Interviewer: The target is a UPF0147 family protein from Archaea, and the binder is a nanobody; both chains are numbered sequentially as shown.
Target sequence: MTSVDEVITLLKEISEDPHATKNTKSKIEGIIKILSAEEELSMRLNKASHELDELASNSDIDSYTRTQLLGVVSALETVDEE
Starting binder sequence: QVQLAESGGGLVQAGGSLRLSCAASGRTSILVNMGWFRQAPGKERDFVAGITLADGDTYYADSVKGRFTITRDNYKNTLYLQMDSLKPEDTAVYYCKGFGLKRGPDDPPNVWGQGTLVTVSS

Computed backbone of the complex, before any changes:
């Protein structure tokens, strides 16, 4: 079972990595805000998943950042409603 | 906690091949991706190759595409880097890295091995 806070921790690590561009860091901050919002868990997960998929598909990110983001997408899919 | 142990480094002639191994032990279920980095003398640690553990998707630095292959043995929890057509510029200490969930006080998001030296002579 994976928690929202665990996914936020992964996202923060990616954002702080020297490989992350300014655009990537900005997008990650937005995703963290979505996950931290006062909304139903399922709604937050759906919105965050869409934003993450979009970011991970961006042709401008390097292979290392893409690998990390796709790992987070996988983790996000295992988050419970608790 | 997760522990990573690299092996397989050594001295090889340019044009040669080596296979690096990284054995993962401990709470490996928290890992979401793994990869290889390298650090040449006086340089920063650079990305070489990565793999997502759920889907097995692989990614490579441009400098190694077509020459290096990252694979994982899910049964043995072992990550491999097959290095072919080696060049002197590939000389570096190679590090295995894991990226994972923090579920205990000793679970870091980033886990590094000790490194294994690869020297490619001309």
């Amino acid at each position: 079972m994976t928690s929202v806070d665990e996914v936020i921790t992964l996202l923060k690590e990616i954002s702080e990595d020297p490989h992350a561009t300014k655009n990537t860091k900005s997008k990650i901050e937005g995703i963290i805000k979505i996950l931290s919002a006062e909304e139903e868990l399922s709604m937050r997960l759906n919105k965050a998943s869409h934003e993450l998929d979009e970011l991970a598909s961006n042709s401008d990110i390097d292979s290392y950042t893409r690998t990390q983001l796709l790992g987070v997408v996988s983790a996000l899919e295992t988050v419970d409603e608790e | 906690q997760v522990q990573l142990a690299e092996s397989g480094g050594g001295l090889v002639q340019a044009g040669g091949s080596l296979r690096l191994s990284c054995a993962a032990s401990g709470r490996t279920s928290i890992l979401v991706n793994m990869g290889w980095f390298r650090q040449a003398p006086g340089k920063e640690r650079d990305f070489v190759a990565g793999i997502t553990l759920a889907d097995g998707d692989t990614y490579y630095a441009d400098s190694v595409k077509g020459r290096f292959t990252i694979t994982r043995d899910n049964y043995k929890n072992t990550l491999y880097l097959q290095m072919d057509s080696l060049k002197p510029e590939d000389t570096a200490v190679y590090y295995c890295k894991g990226f994972g969930l923090k579920r205990g006080p000793d679970d870091p998001p980033n886990v590094w091995g000790q490194g294994t030296l690869v020297t490619v002579s001309s």
Every structure and every verdict on binding here is computed from a modelled interface, not measured. How does predicted binding shift, if at all, with T52A?

Designer: It shifts downward. T52 is in CDR2, where its side chain rests against the target's L70. With A52, the model offers no reliable placement, so the new contacts can't be read. Alanine is smaller, which probably leaves L70 less well covered. The starting design stays the incumbent.

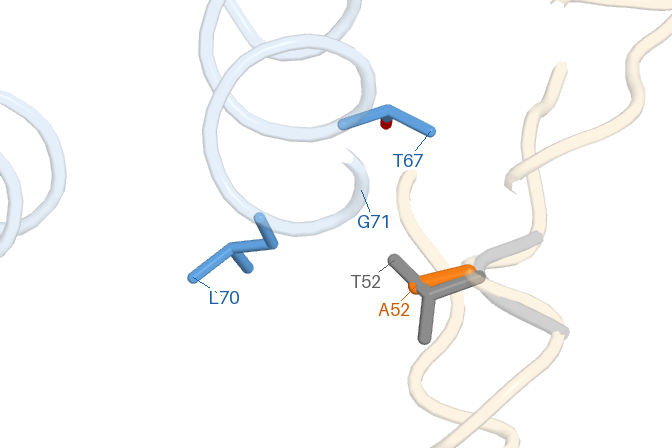
T52A, with the old side chain in gray, the new one in orange and target residues T67, L70 and G71 in blue. These views use one predicted model apiece and draw its polar contacts as dashes; only those that persist from model to model count as bonds in the text.

Interviewer: Would the I30S design be expected to bind the target more weakly than the incumbent, or more strongly?

Designer: More strongly, most likely, so I30S is carried forward. Position 30 is in CDR1 and has no steady contact with the target before or after the edit. Elsewhere, the binder's L101 now packs against the target's E6, while R103 loses its packing there. Serine is polar and may simply suit a spot that isn't buried against the target, but the contacts don't settle the matter.

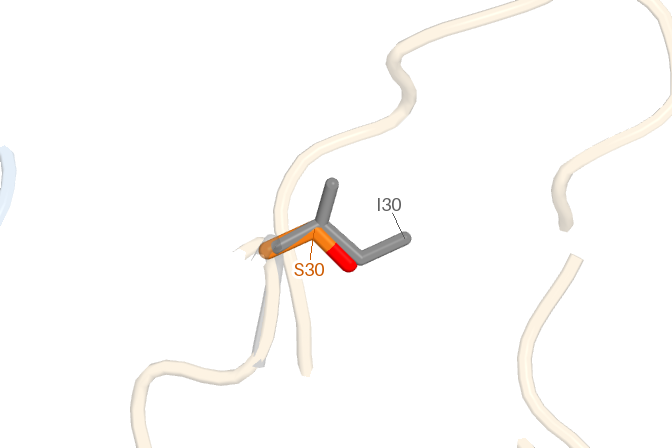
I30S in CDR1, where no target residue is close enough to be drawn.

Interviewer: Tell me what N33A does to predicted affinity for the target.

Designer: It lowers it, by a large margin. N33, also in CDR1, uses its side chain to hydrogen-bond to the backbone of the target's T67, and it packs against that residue too. A33 makes only slight contact with T67, and the binder's R103 also loses its hydrogen bond to T2. Alanine has no polar group to replace the lost bond, which likely accounts for much of the drop. N33 stays.

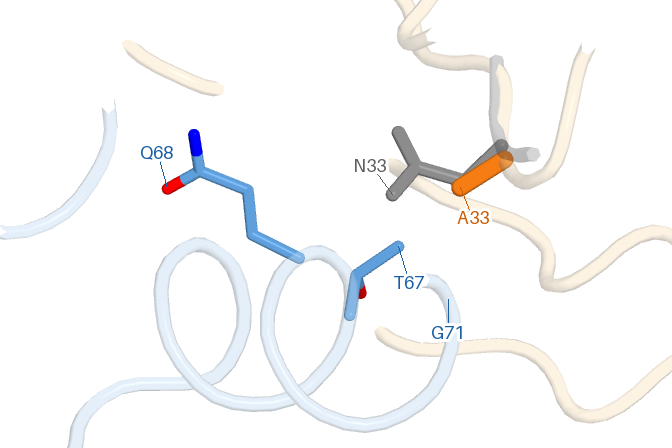
N33A, shown with target residues T67, Q68 and G71.

Interviewer: Identify the impact of G50Q on the modelled binding strength.

Designer: Binding strength decreases sharply. G50 sits in CDR2 and only grazes the target's T67. Once glutamine is there, the model can't place the residue with confidence. A long side chain probably needs room that this close approach doesn't offer. The incumbent keeps its glycine.

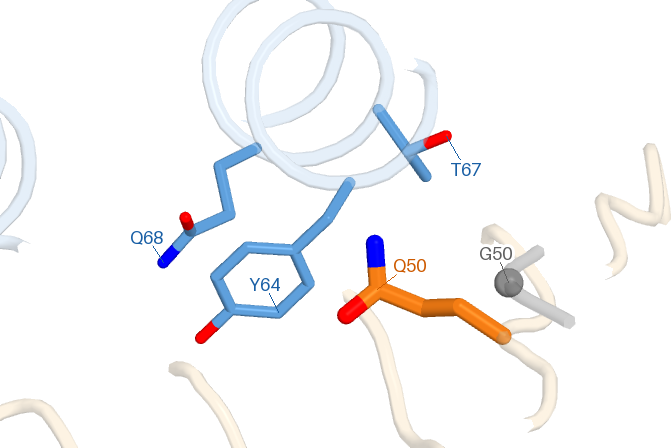
G50Q, shown with target residues Y64, T67 and Q68.

Interviewer: Does G50D, at the same position, reduce the binder's predicted affinity?

Designer: Yes, affinity seems to decrease, again by a lot. Aspartate is shorter than glutamine but charged, and D50 gets no dependable placement either. The shared feature is a side chain where glycine has none, so bulk is the likelier problem, though the charge may add to it. G50 remains.

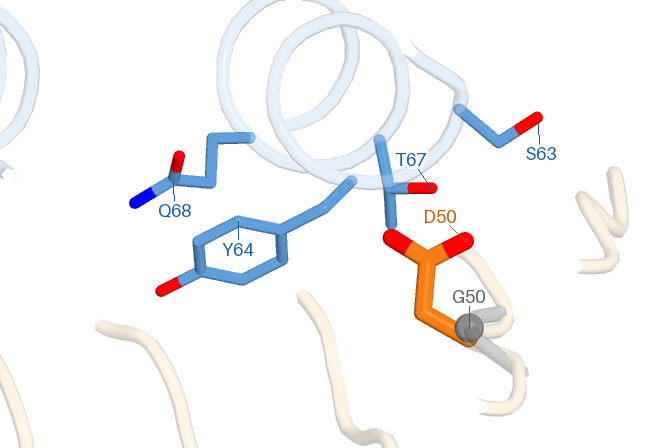
G50D, laid onto the earlier design's pose, with target residues S63, Y64, T67 and Q68.

Interviewer: Does the G100S design retain less predicted affinity than the incumbent?

Designer: Yes, it retains much less. G100 is in CDR3, between F99 and L101, and lightly touches the target's L10. The model finds no trustworthy position for S100. Serine is small, so even a modest side chain seems unwelcome here, perhaps for lack of space. The glycine is kept.

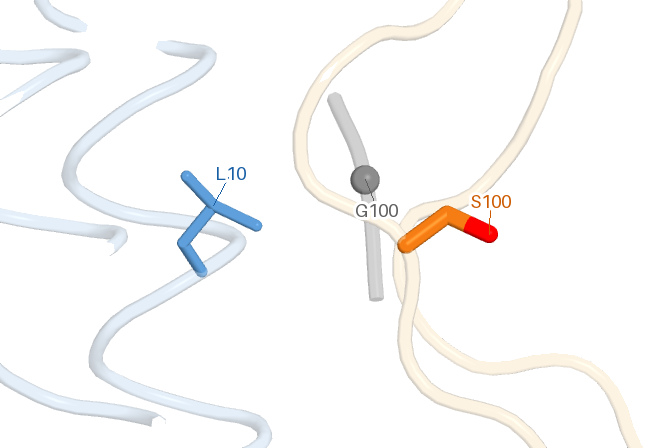
G100S in CDR3, shown with target residue L10.

Interviewer: How does predicted binding shift, if at all, with F99L?

Designer: It shifts downward, and far. F99 is a CDR3 residue whose ring packs against the target's L10, E13, I14 and Q68. L99 has no pose worth trusting. Leucine is still greasy, but it is smaller and lacks the aromatic ring, so it probably can't cover the same surface. F99 stays in the incumbent.

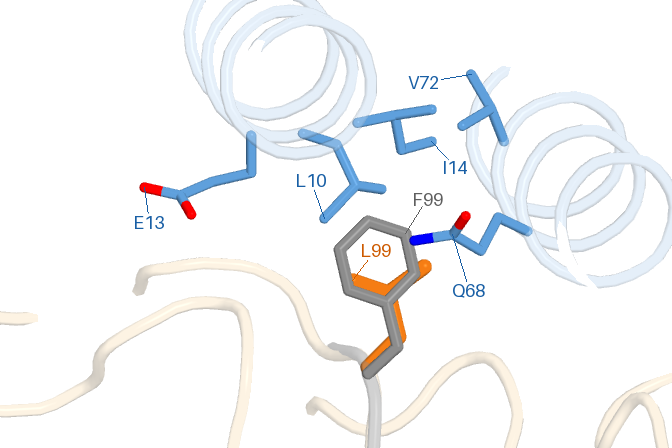
F99L, shown with target residues L10, E13, I14, Q68 and V72.

Interviewer: Would P108E be expected to bind more weakly than the incumbent, or more strongly?

Designer: Much more strongly, most likely, and P108E joins I30S in the new incumbent. The contacts don't explain why. Position 108, late in CDR3, has no steady contact with the target as proline or as glutamate, and no other contact is seen to change. The edit swaps a rigid, uncharged residue for an acidic one, but how that helps is an open question.

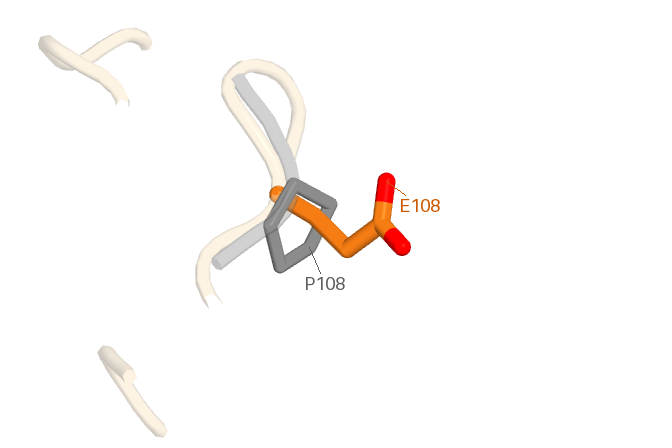
P108E in CDR3, where no target residue is close enough to be drawn.

Interviewer: Tell me what R103N does to predicted affinity.

Designer: It lowers it, severely. R103, in CDR3, uses its side chain to hydrogen-bond to the target's T2 and to the backbone of M1. N103 has no confident placement. Asparagine is polar too, but it is shorter and carries no positive charge, so it likely can't do arginine's work beside the acidic E6. R103 is retained.

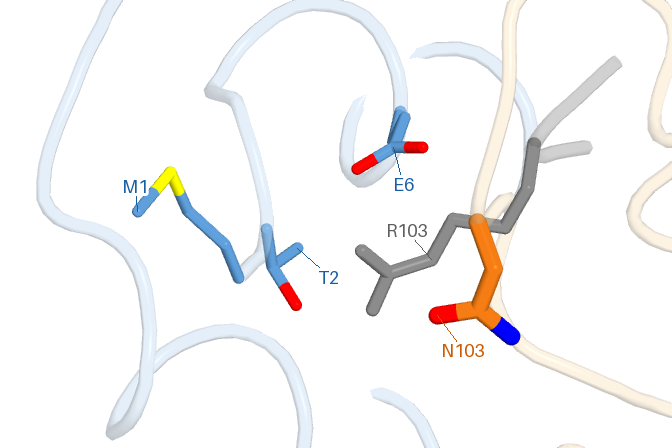
R103N, shown with target residues M1, T2 and E6.

Interviewer: Identify the impact of L101P on the modelled binding strength.

Designer: Binding strength decreases greatly. L101 is another CDR3 residue, and it packs against the target's T2, E6 and L10. The model can't settle P101 into a credible pose. Proline is nonpolar but smaller and more rigid, so it probably fills the site less well. The leucine stays.

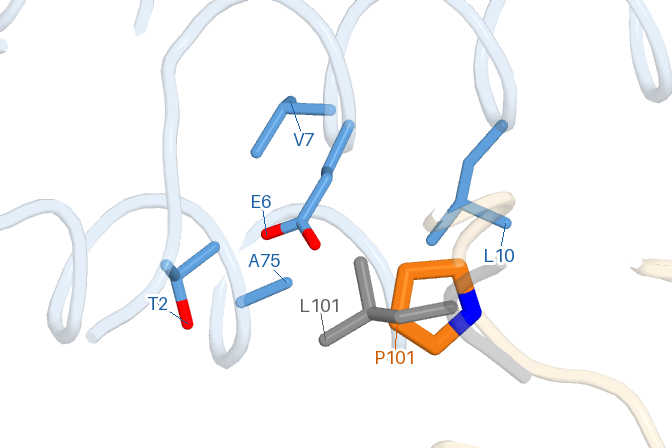
L101P, laid onto the earlier design's pose, with target residues T2, E6, V7, L10 and A75.

Interviewer: Back at position 99, does F99N reduce predicted affinity?

Designer: Yes, affinity seems to decrease, and the loss is large. The phenylalanine's contacts with L10, E13, I14 and Q68 are at stake again, and N99 has no pose to rely on. Asparagine is small and polar, a poor match for the greasy L10 and I14. Like leucine, it lacks the ring. The incumbent is unchanged.

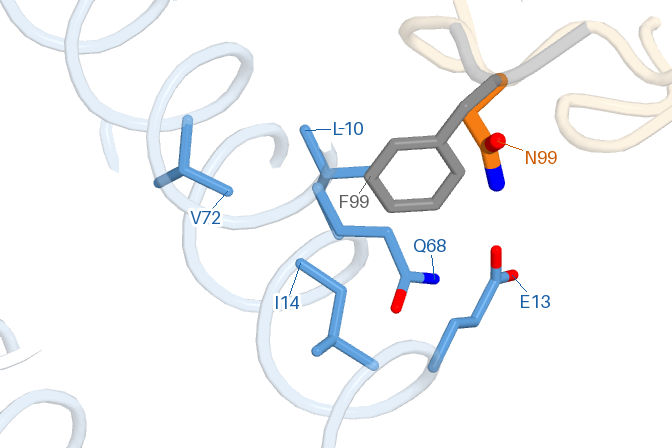
F99N, shown with target residues L10, E13, I14, Q68 and V72.

Interviewer: Does L101T retain less predicted affinity than the incumbent?

Designer: Yes, it retains far less. The leucine's packing against T2, E6 and L10 is what the edit puts at risk, and T101 can't be placed reliably. Threonine is smaller and partly polar, so it likely gives L10 a weaker greasy partner. L101 is kept.

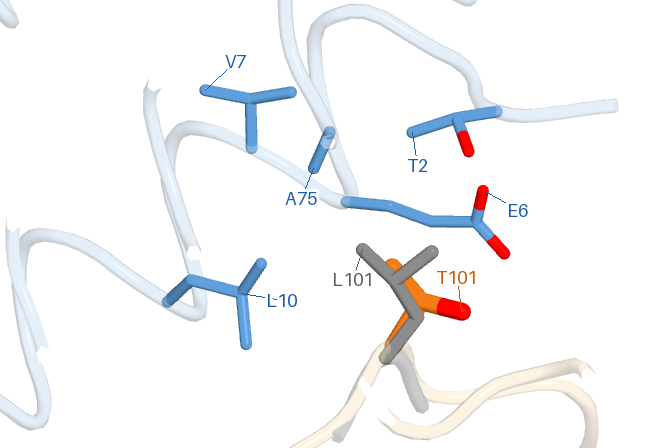
L101T, shown with target residues T2, E6, V7, L10 and A75.

Interviewer: And L101H: how does predicted binding shift, if at all?

Designer: It shifts downward, once more by a wide margin. Histidine has size but is polar, and H101 gets no firm placement. So proline, threonine and histidine all fall well short, and none of them offers leucine's flexible, greasy side chain. That is probably what this position needs. The incumbent still carries L101.

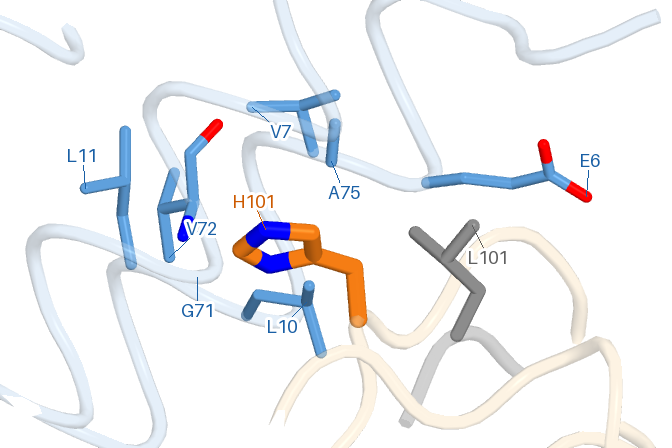
L101H, laid onto the earlier design's pose, with target residues E6, V7, L10, L11, G71, V72 and A75.

Interviewer: Would T52V be expected to bind more weakly than the incumbent, or more strongly?

Designer: More strongly, most likely, so T52V is carried forward with I30S and P108E. T52 packs against the target's L70, and V52 packs against both L70 and T67. Valine is about threonine's size but fully nonpolar, which probably suits L70 better. It also fits the earlier result with the smaller alanine.

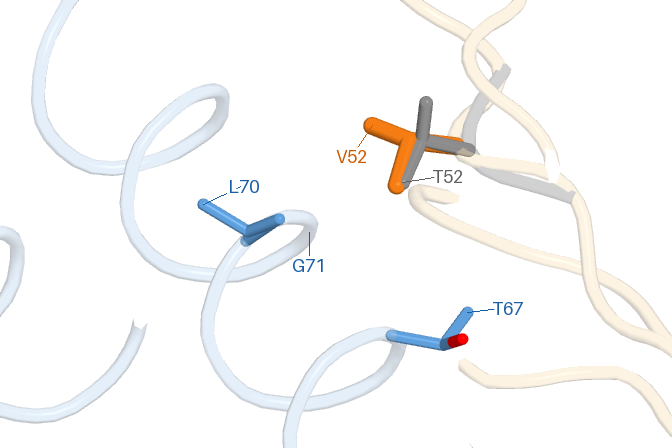
T52V in CDR2, shown with target residues T67, L70 and G71.

Interviewer: Tell me what A54V does to predicted affinity.

Designer: It leaves it about unchanged. A54, in CDR2, has only a faint contact with the target's S74, while V54 packs against it properly. The extra contact brings no clear gain, perhaps because a greasy side chain wins little from a small polar serine. The incumbent keeps A54.

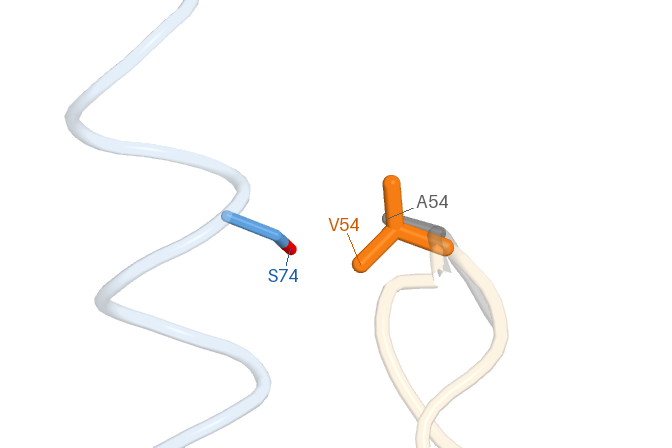
A54V, shown with target residue S74.

Interviewer: Identify the impact of G50N on the modelled binding strength.

Designer: Binding strength decreases heavily. This time the new residue can be placed: N50 packs against T67. But the binder's N33 loses its own packing on T67, and Y60 loses the backbone hydrogen bond it makes to S63. The added side chain seems to gain one contact at the expense of its neighbors. G50 stays.

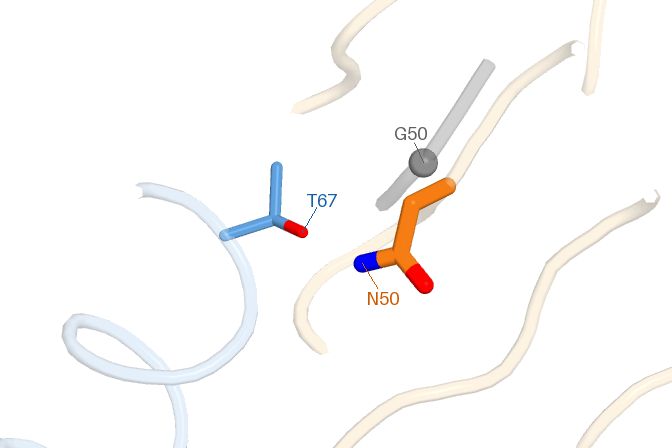
G50N, shown with target residue T67.

Interviewer: Which design is best overall, then?

Designer: The incumbent carrying I30S, P108E and T52V, which is predicted to bind far better than the starting design.
Final binder sequence: QVQLAESGGGLVQAGGSLRLSCAASGRTSSLVNMGWFRQAPGKERDFVAGIVLADGDTYYADSVKGRFTITRDNYKNTLYLQMDSLKPEDTAVYYCKGFGLKRGPDDEPNVWGQGTLVTVSS

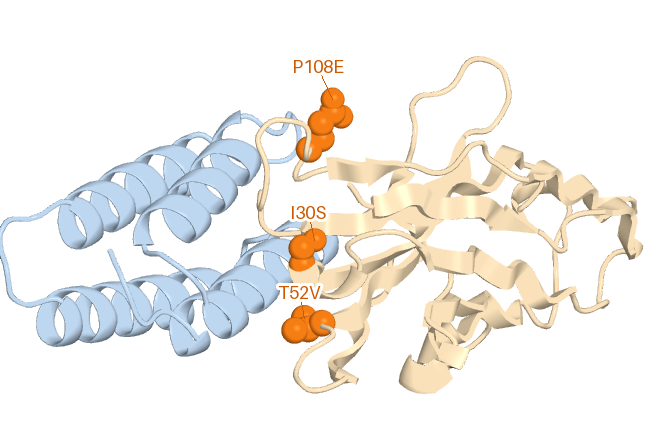
The whole final complex, with the target in pale blue, the binder in pale orange and the side chains that differ from the start as orange spheres.

Interviewer: What does this target want from a binder?

Designer: The predictions favor a greasy CDR3 core set against the target's helices. Position 99 wants a large aromatic, since leucine and asparagine both fail there, and position 101 wants leucine. Next to them, position 103 favors a long, positively charged side chain that can reach M1, T2 and the acidic E6.

In CDR1, position 33 needs a side chain that can hydrogen-bond to the backbone of T67; asparagine does this, and alanine can't. In CDR2, position 52 favors a compact, greasy residue against L70, with valine predicted better than threonine, and alanine worse.

The main thing to avoid is adding side chains at 50 and 100. Glycine beats all three replacements tried at 50 and the single one tried at 100. More contact isn't a goal in itself, as A54V and G50N show.

Positions 30 and 108 show that edits away from the contacts can matter too. Serine and glutamate are favored there, but the reasons are uncertain, so they are weak grounds for a general rule. Other contacts, such as Y59 with R66, T67 and L70, or N110 with E13, look useful in the model but remain untested by any edit here.